# Side-chain swaps in a nanobody modelled against a bacterial KTSC domain-containing protein

The target is a bacterial KTSC domain-containing protein, with the sequence: MEVYMNLGRGSGVAAYEIGQGAITVQFKDGAMYLYNNQSAGQANIIEMQRLARAGQGLNSFISRVVRKAYAEKLR

The starting nanobody (numbered sequentially, without an antibody scheme) is: QVQLVESGGGLVQVGGSLRLSCVVSGSISSRYSTGWYRQAPGKRREMVADIFSSGMTSYAGSVKGRFTISRDNAKKTSYLQMNNVKPEDTGVYYCRLISSRVYWGQGTQVTVSS

Structure prediction before any mutation:
């Protein structure tokens, strides 16, 4: 896991881990989700990875675009 | 294809120690997180400890100060050191690995006896 920089404002995302065709996202309430190409589509995973590294916009993209398209709720 | 093999489970006395191991076999990317979960009789499976690719760790409150998770990346192995075990630690312990998918081991039984 890498800490999400949250450069914009009070994002609900705390940390992330980028995998091949996947991203795991941890939110500040402790919930964790795995997203992958199968659950969210490759284009969305690529964008999530980009936003995670940028430290801005990841939570908004999840809320508006990805929504509930996670592969598994981990916590 | 990825397989997780747990070992080190068994019978341990209250206050004793036990070390669980989880070996990852098969082809997997270099970045993954792994952890230990347990299921006690009559309860849901619960998180015990996680260790991430960065080395950062997370523990359930019920095991903090007693259990330690670690990993040896060269051996593709994670460890759960269980110290000062209590009767409520009894259950089946599962290794979990997260990469592009979630993988589970078959579990190893830990029984704490007086």
């Amino acid at each position: 896991m890498e800490v999400y920089m949250n450069l914009g404002r009070g994002s609900g995302v705390a940390a992330y881990e980028i995998g091949q065709g996947a991203i795991t996202v941890q939110f500040k309430d402790g919930a964790m989700y795995l997203y992958n190409n199968q659950s969210a589509g490759q284009a969305n995973i690529i964008e999530m990875q980009r936003l995670a590294r940028a430290g801005q916009g990841l939570n908004s993209f999840i809320s508006r675009v990805v929504r509930k398209a996670y592969a598994e709720k981990l916590r | 294809q990825v397989q997780l093999v747990e070992s080190g489970g068994g019978l341990v006395q209250v206050g004793g120690s036990l070390r669980l191991s989880c070996v990852v076999s098969g082809s997997i990317s270099s970045r993954y997180s792994t952890g230990w979960y347990r299921q006690a009789p009559g309860k849901r499976r619960e998180m015990v400890a996680d260790i991430f690719s960065s080395g950062m760790t997370s523990y359930a409150g019920s095991v903090k100060g007693r259990f330690t998770i670690s990993r040896d990346n060269a051996k593709k192995t994670s460890y759960l050191q269980m110290n000062n075990v209590k009767p409520e630690d009894t259950g089946v312990y599962y290794c979990r690995l997260i990469s592009s998918r979630v993988y589970w081991g078959q579990g190893t039984q830990v029984t704490v006896s007086s």

Every structure and every effect on binding described here is a model's prediction, plausible but never measured.

## CDR2 and the target's N-terminus

The first step, S53E+M56V, is predicted to weaken binding. In the binder's CDR2, Ser53 hydrogen-bonds to target Glu17 and Met56 rests against target Met1, but the variant cannot be placed reliably. An acid facing Glu17 and a shorter side chain at Met1 could both contribute. The starting design remains the parent sequence, the best design so far and the basis for the next swap.

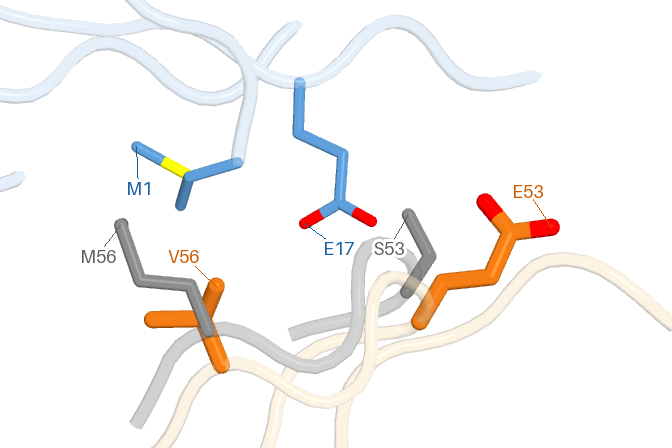
S53E+M56V near target Met1 and Glu17, with old side chains in gray, new ones in orange and target residues in blue. Dashes in these pictures mark polar contacts in a single prediction; the description keeps to bonds found in a majority of the models.

With R31N+D50E, predicted affinity is essentially unchanged. Asn31 in CDR1 keeps the hydrogen bond that Arg31 makes to the backbone of target Ile18, and Glu50 in CDR2 keeps Asp50's salt bridge to target Arg75. Each replacement seems able to do the same job, and the parent sequence stays.

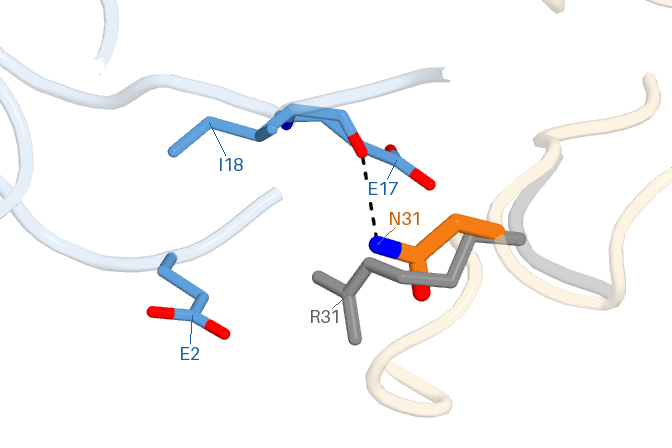
R31N beside target Glu2, Glu17 and Ile18.

F52L underperforms in silico and is dropped. The CDR2 residue Phe52 lies against target Met1, whereas with leucine the model finds no dependable binding arrangement. Leucine is also hydrophobic, so the size or flat shape of the ring probably matters.

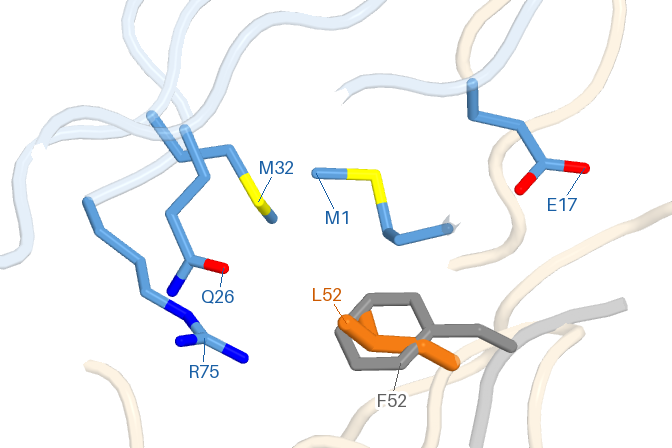
F52L among target Met1, Glu17, Gln26, Met32 and Arg75.

## The CDR2 and CDR3 contacts

For S58D+R101Y, the predicted effect is positive. In CDR2, Ser58 only grazes target Arg75, while Asp58 forms a salt bridge with it. In CDR3, Arg101 brushes target Leu34, and Tyr101 makes similarly faint contact with Leu34, Asn36 and Gln38. Binder Ser100 also gains a hydrogen bond to the backbone of target Gln20. The charge pair is the likeliest explanation, although the swaps are not separated here. Both enter the parent sequence.

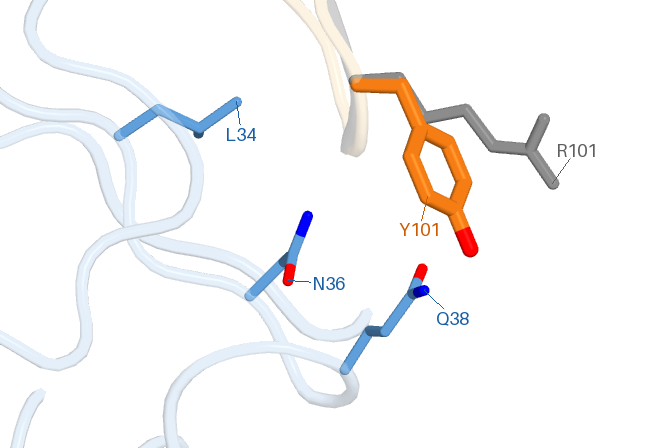
R101Y beside target Leu34, Asn36 and Gln38.

The next step, F52S+S100F, lowers predicted affinity. Ser52 still touches target Met1 and hydrogen-bonds to its backbone, but lacks Phe52's contact with Met32. Phe100 trades the Gln20 hydrogen bond for packing against target Gly21, Asn36 and Gln38, keeping its backbone bond to Asn36. Elsewhere, binder Met47, Tyr101 and Val102 gain contacts, while Arg96 loses a hydrogen bond to the backbone of target Leu74. The gains apparently fail to offset the losses, and neither swap is kept.

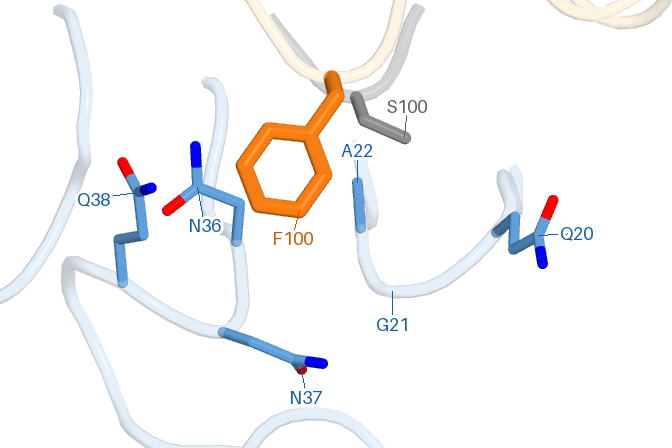
S100F near target Gln20, Gly21, Ala22, Asn36, Asn37 and Gln38.

S99T+S100A, in CDR3, is predicted to strengthen binding and is carried forward. Ser99 lightly touches target Ala22 and Leu34, and Thr99 only Leu34. Ala100 gives up the bond to Gln20 but retains the one to target Asn36, which uses the binder's main chain. The contacts do not explain the gain, though they suggest that the serine hydroxyl at position 100 is dispensable.

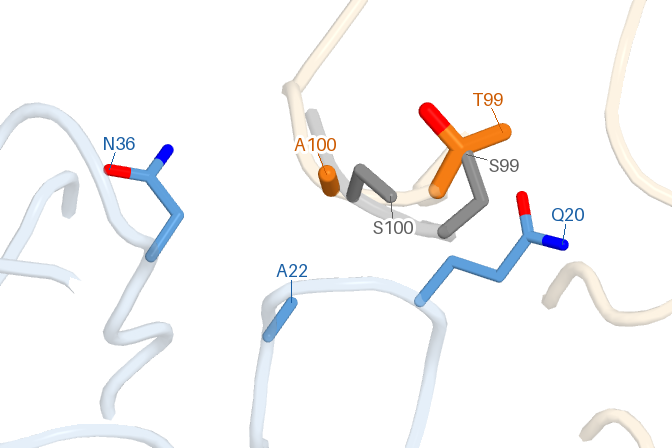
S99T+S100A near target Gln20, Ala22 and Asn36.

After F52Y+Y101R, predicted affinity decreases, so the parent sequence is retained. Tyr52 preserves the packing against target Met1 and Met32 and adds a hydrogen bond to Arg75, but neighbouring binder Ser53 loses its backbone bond to target Glu17. Arg101 gives up Tyr101's faint contacts with Asn36 and Gln38. Accommodating the new hydroxyl may disturb CDR2, though either swap could be responsible.

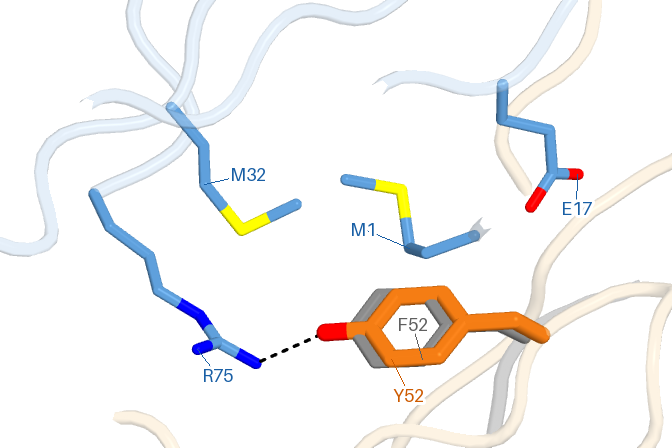
F52Y with target Met1, Glu17, Met32 and Arg75.

## The strand around target Glu17

Y32F makes no appreciable difference to predicted binding and is not adopted. Neither ring at this CDR1 position touches the target consistently, so removing the hydroxyl presumably has little to act on.

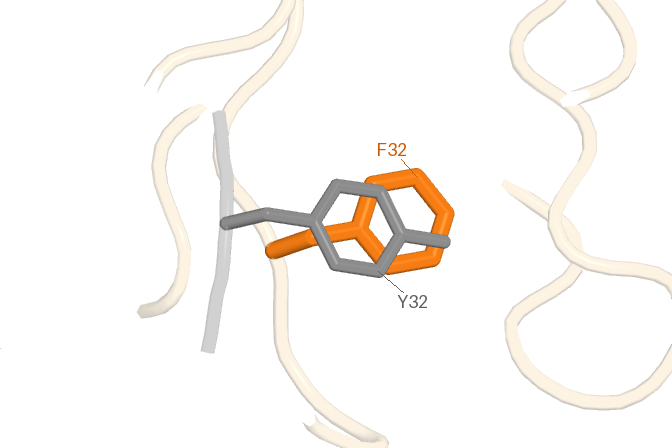
Y32F, with no target residue near enough to be drawn.

The predicted effect of S53D+Y101R is neutral, leaving the parent sequence in place. Asp53 keeps the backbone hydrogen bond to target Glu17, but replaces serine's side-chain bond with a nearby like charge. Arg101 again only skims Leu34. The contacts do not show why the charge is tolerated. The result does suggest that Tyr101 contributes little, and that F52Y was the more costly swap in the earlier pairing.

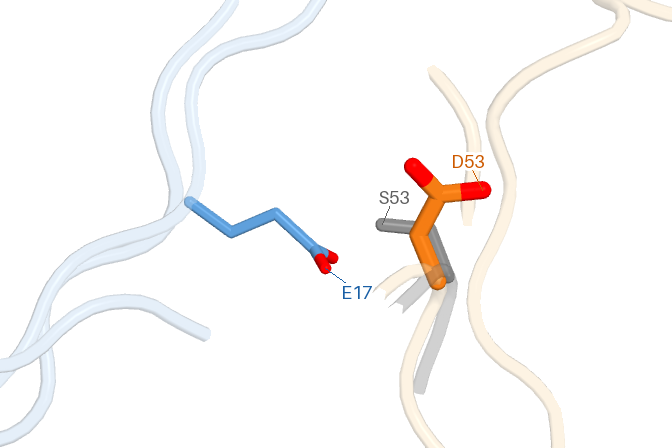
S53D opposite target Glu17.

S53Y+R96F is predicted to weaken binding sharply and is discarded. In the parent sequence, Ser53 hydrogen-bonds to target Glu17, while Arg96 in CDR3 lies against target Leu74 and bonds to its backbone. The variant has no trustworthy placement. Tyrosine may be too bulky at position 53, and phenylalanine cannot donate arginine's hydrogen bond, but their shares are unknown.

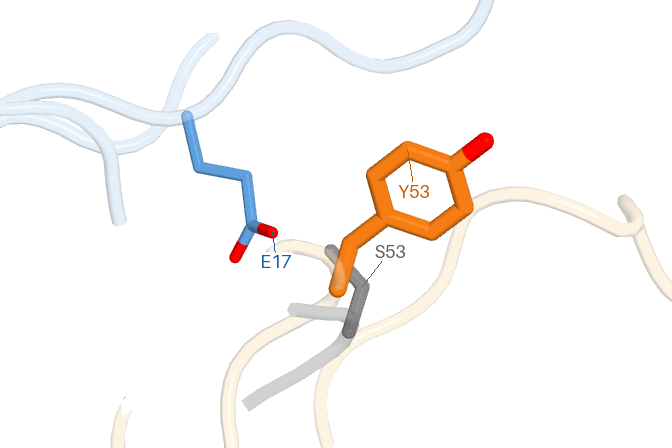
S53Y opposite target Glu17.

The triple swap R31I+Y32F+D50Q outperforms the parent sequence in silico and replaces it. The binder shifts on the target. Ile31 loses Arg31's bond to the Ile18 backbone and merely brushes Glu17, while position 32, previously unengaged, now sets its phenylalanine against target Glu17, Ile18, Ala22, Thr24 and Leu34. Gln50 exchanges Asp50's salt bridge with Arg75 for a hydrogen bond to the Leu74 backbone.

The shift reaches other binder residues. Phe52 leaves target Met1 and, along with Met56, settles against Arg75, and Arg96 forms a salt bridge with target Glu72. Ser33's hydrogen bond and Ser53's backbone bond to Glu17 are lost. Burying the Phe32 ring plausibly helps, but since Y32F alone is neutral, any such benefit seems to depend on the accompanying swaps.

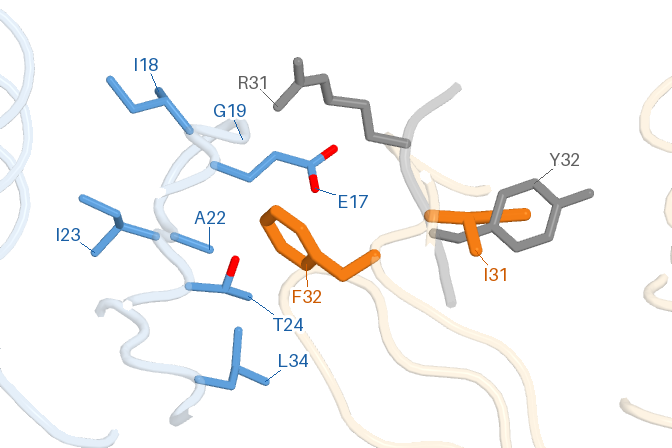
R31I+Y32F near target Glu17, Ile18, Ala22, Thr24 and Leu34, with the old binder laid onto the new pose.

## The target's C-terminal strand

With Q50V+F52I, predicted affinity falls steeply. Val50 cannot make Gln50's side-chain bond to the Leu74 backbone and only grazes target Glu72. Phe52 spans target Met32, Leu74 and Arg75, whereas Ile52 reaches just Leu74. The binder moves again: Ser33 and Ile98 gain contacts around Glu72, but Phe32 leaves Glu17, Ile18 and Thr24. The smaller, branched side chains seem unable to hold the previous arrangement, and neither is kept.

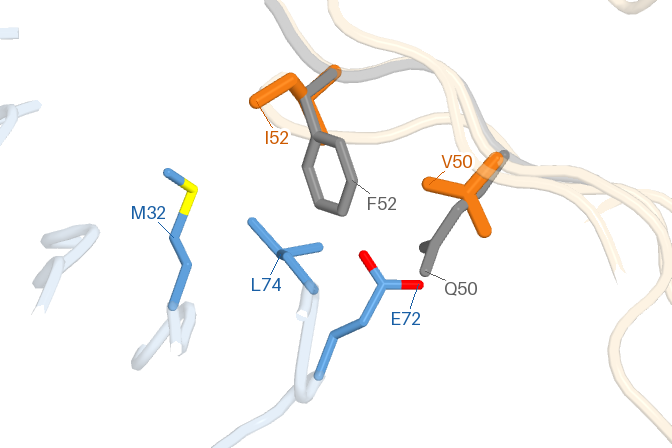
Q50V+F52I near target Met32, Glu72 and Leu74, with the old binder laid onto the new pose.

F52R alone has a strongly negative predicted effect and is set aside. The model no longer settles on a binding position. Arginine probably suits this spot poorly because it removes the ring lying on target Met32 and Leu74 and brings positive charge next to Arg75.

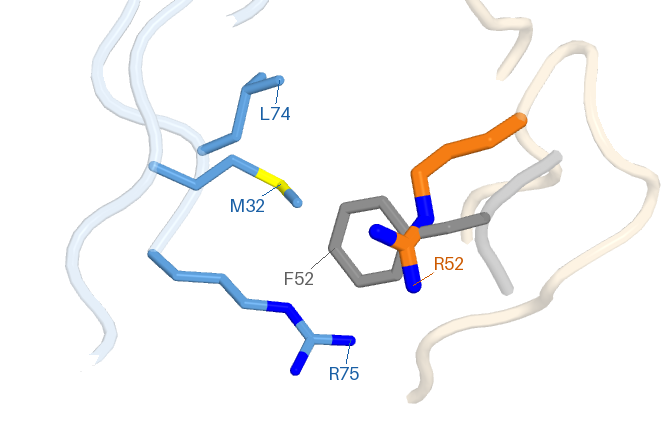
F52R beside target Met32, Leu74 and Arg75.

D58A+R96L underperforms badly in silico, and the parent sequence stands. The swaps remove the charges that pair binder Asp58 with target Arg75 and binder Arg96 with target Glu72, and the resulting complex is too uncertain to interpret. These salt bridges probably help locate the binder along the strand, although this step cannot rank them.

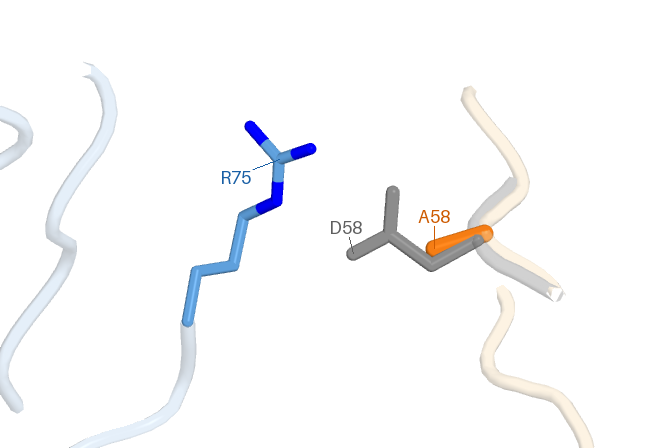
D58A near target Arg75, with the variant laid onto the earlier design's pose.

For R96T+V102L, both in CDR3, predicted affinity decreases greatly, so the pair is dropped. Arg96 and Val102 both meet target Glu72, by salt bridge and packing respectively, and the variant yields no reliable placement. Threonine lacks arginine's reach and charge, which fits the other replacements of Arg96, but the larger Leu102 may also interfere.

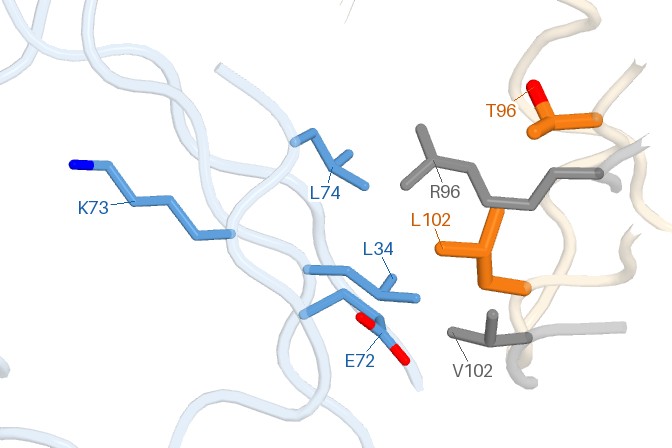
R96T+V102L near target Leu34, Glu72, Lys73 and Leu74.

F52Y, this time on its own, is predicted to weaken binding substantially and is not retained. Tyr52 still lies against target Met32 and Arg75 but loses Phe52's contact with Leu74. The only chemical difference is a hydroxyl, suggesting that this site has little tolerance for added length or polarity.

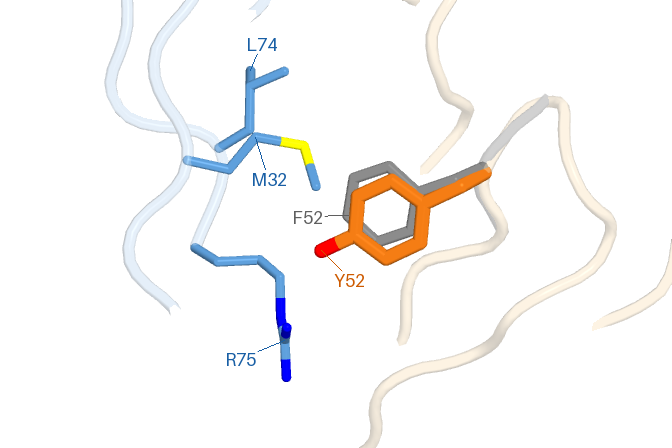
F52Y beside target Met32, Leu74 and Arg75.

## The surfaces at target Glu17 and Arg75

With S30H in CDR1, predicted affinity increases, and the swap joins the parent sequence. Ser30 has no persistent contact with the target, whereas His30 hydrogen-bonds to Glu17 and rests against Glu17 and Gly19. The imidazole ring probably helps by reaching further than serine and offering both a donor for the carboxylate and a flat packing surface.

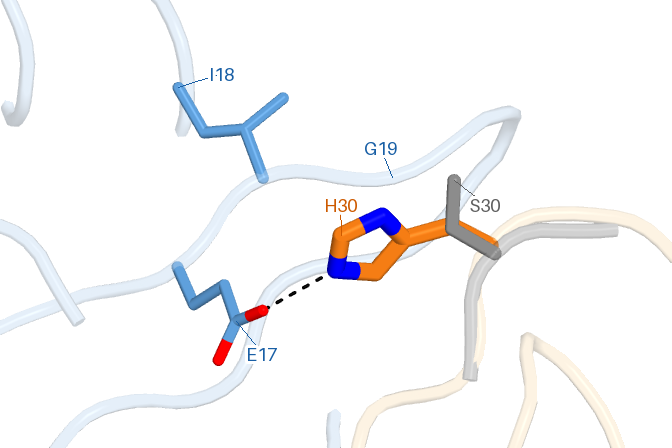
S30H beside target Glu17, Ile18 and Gly19.

M56D leaves predicted binding about where it was and is not taken up. Met56 in CDR2 lies along target Arg75, while the shorter Asp56 hardly reaches it and forms no salt bridge. Either the methionine contact is worth little, or loose electrostatic attraction makes up for its loss.

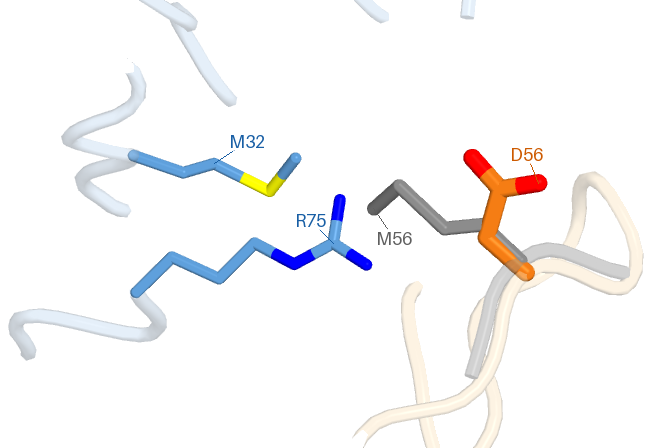
M56D near target Met32 and Arg75.

## What the predictions favor

The best design overall carries S30H+R31I+Y32F+D50Q+S58D+S99T+S100A+R101Y. It far outperforms the starting nanobody in silico, and its interface is modelled with confidence.

Its sequence is: QVQLVESGGGLVQVGGSLRLSCVVSGSISHIFSTGWYRQAPGKRREMVAQIFSSGMTDYAGSVKGRFTISRDNAKKTSYLQMNNVKPEDTGVYYCRLITAYVYWGQGTQVTVSS

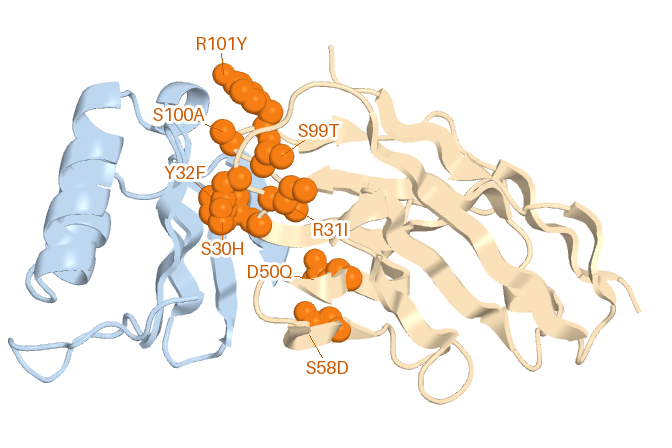
The whole final complex, with the target in pale blue, the binder in pale orange and side chains that differ from the start as orange spheres.

At the target's C-terminal strand, the predictions favor a plain aromatic ring flanked by complementary charges. Binder Phe52 covers target Met32, Leu74 and Arg75, while Asp58 pairs with Arg75 and Arg96 with Glu72. Gln50 provides a donor to the Leu74 backbone, and the hydrophobic Ile98 and Val102 lie against Leu74 and Glu72 respectively.

Around target Glu17, they favor hydrogen-bond donors at binder His30 and Ser53, together with a nonpolar ring at position 32 that reaches from Ile18 to Leu34 in the shifted pose. Position 100 bonds to target Asn36 through its backbone, so a small alanine suffices. Positions 56 and 101 appear more permissive.

The clearest change to avoid is replacing Phe52: leucine, arginine and tyrosine each lower predicted affinity alone, as do serine and isoleucine in combination with other swaps. The predictions also disfavor removing Arg96, removing Asp58 or Gln50 from the final arrangement, and placing large side chains at positions 53 or 100, although that evidence comes entirely from combined swaps.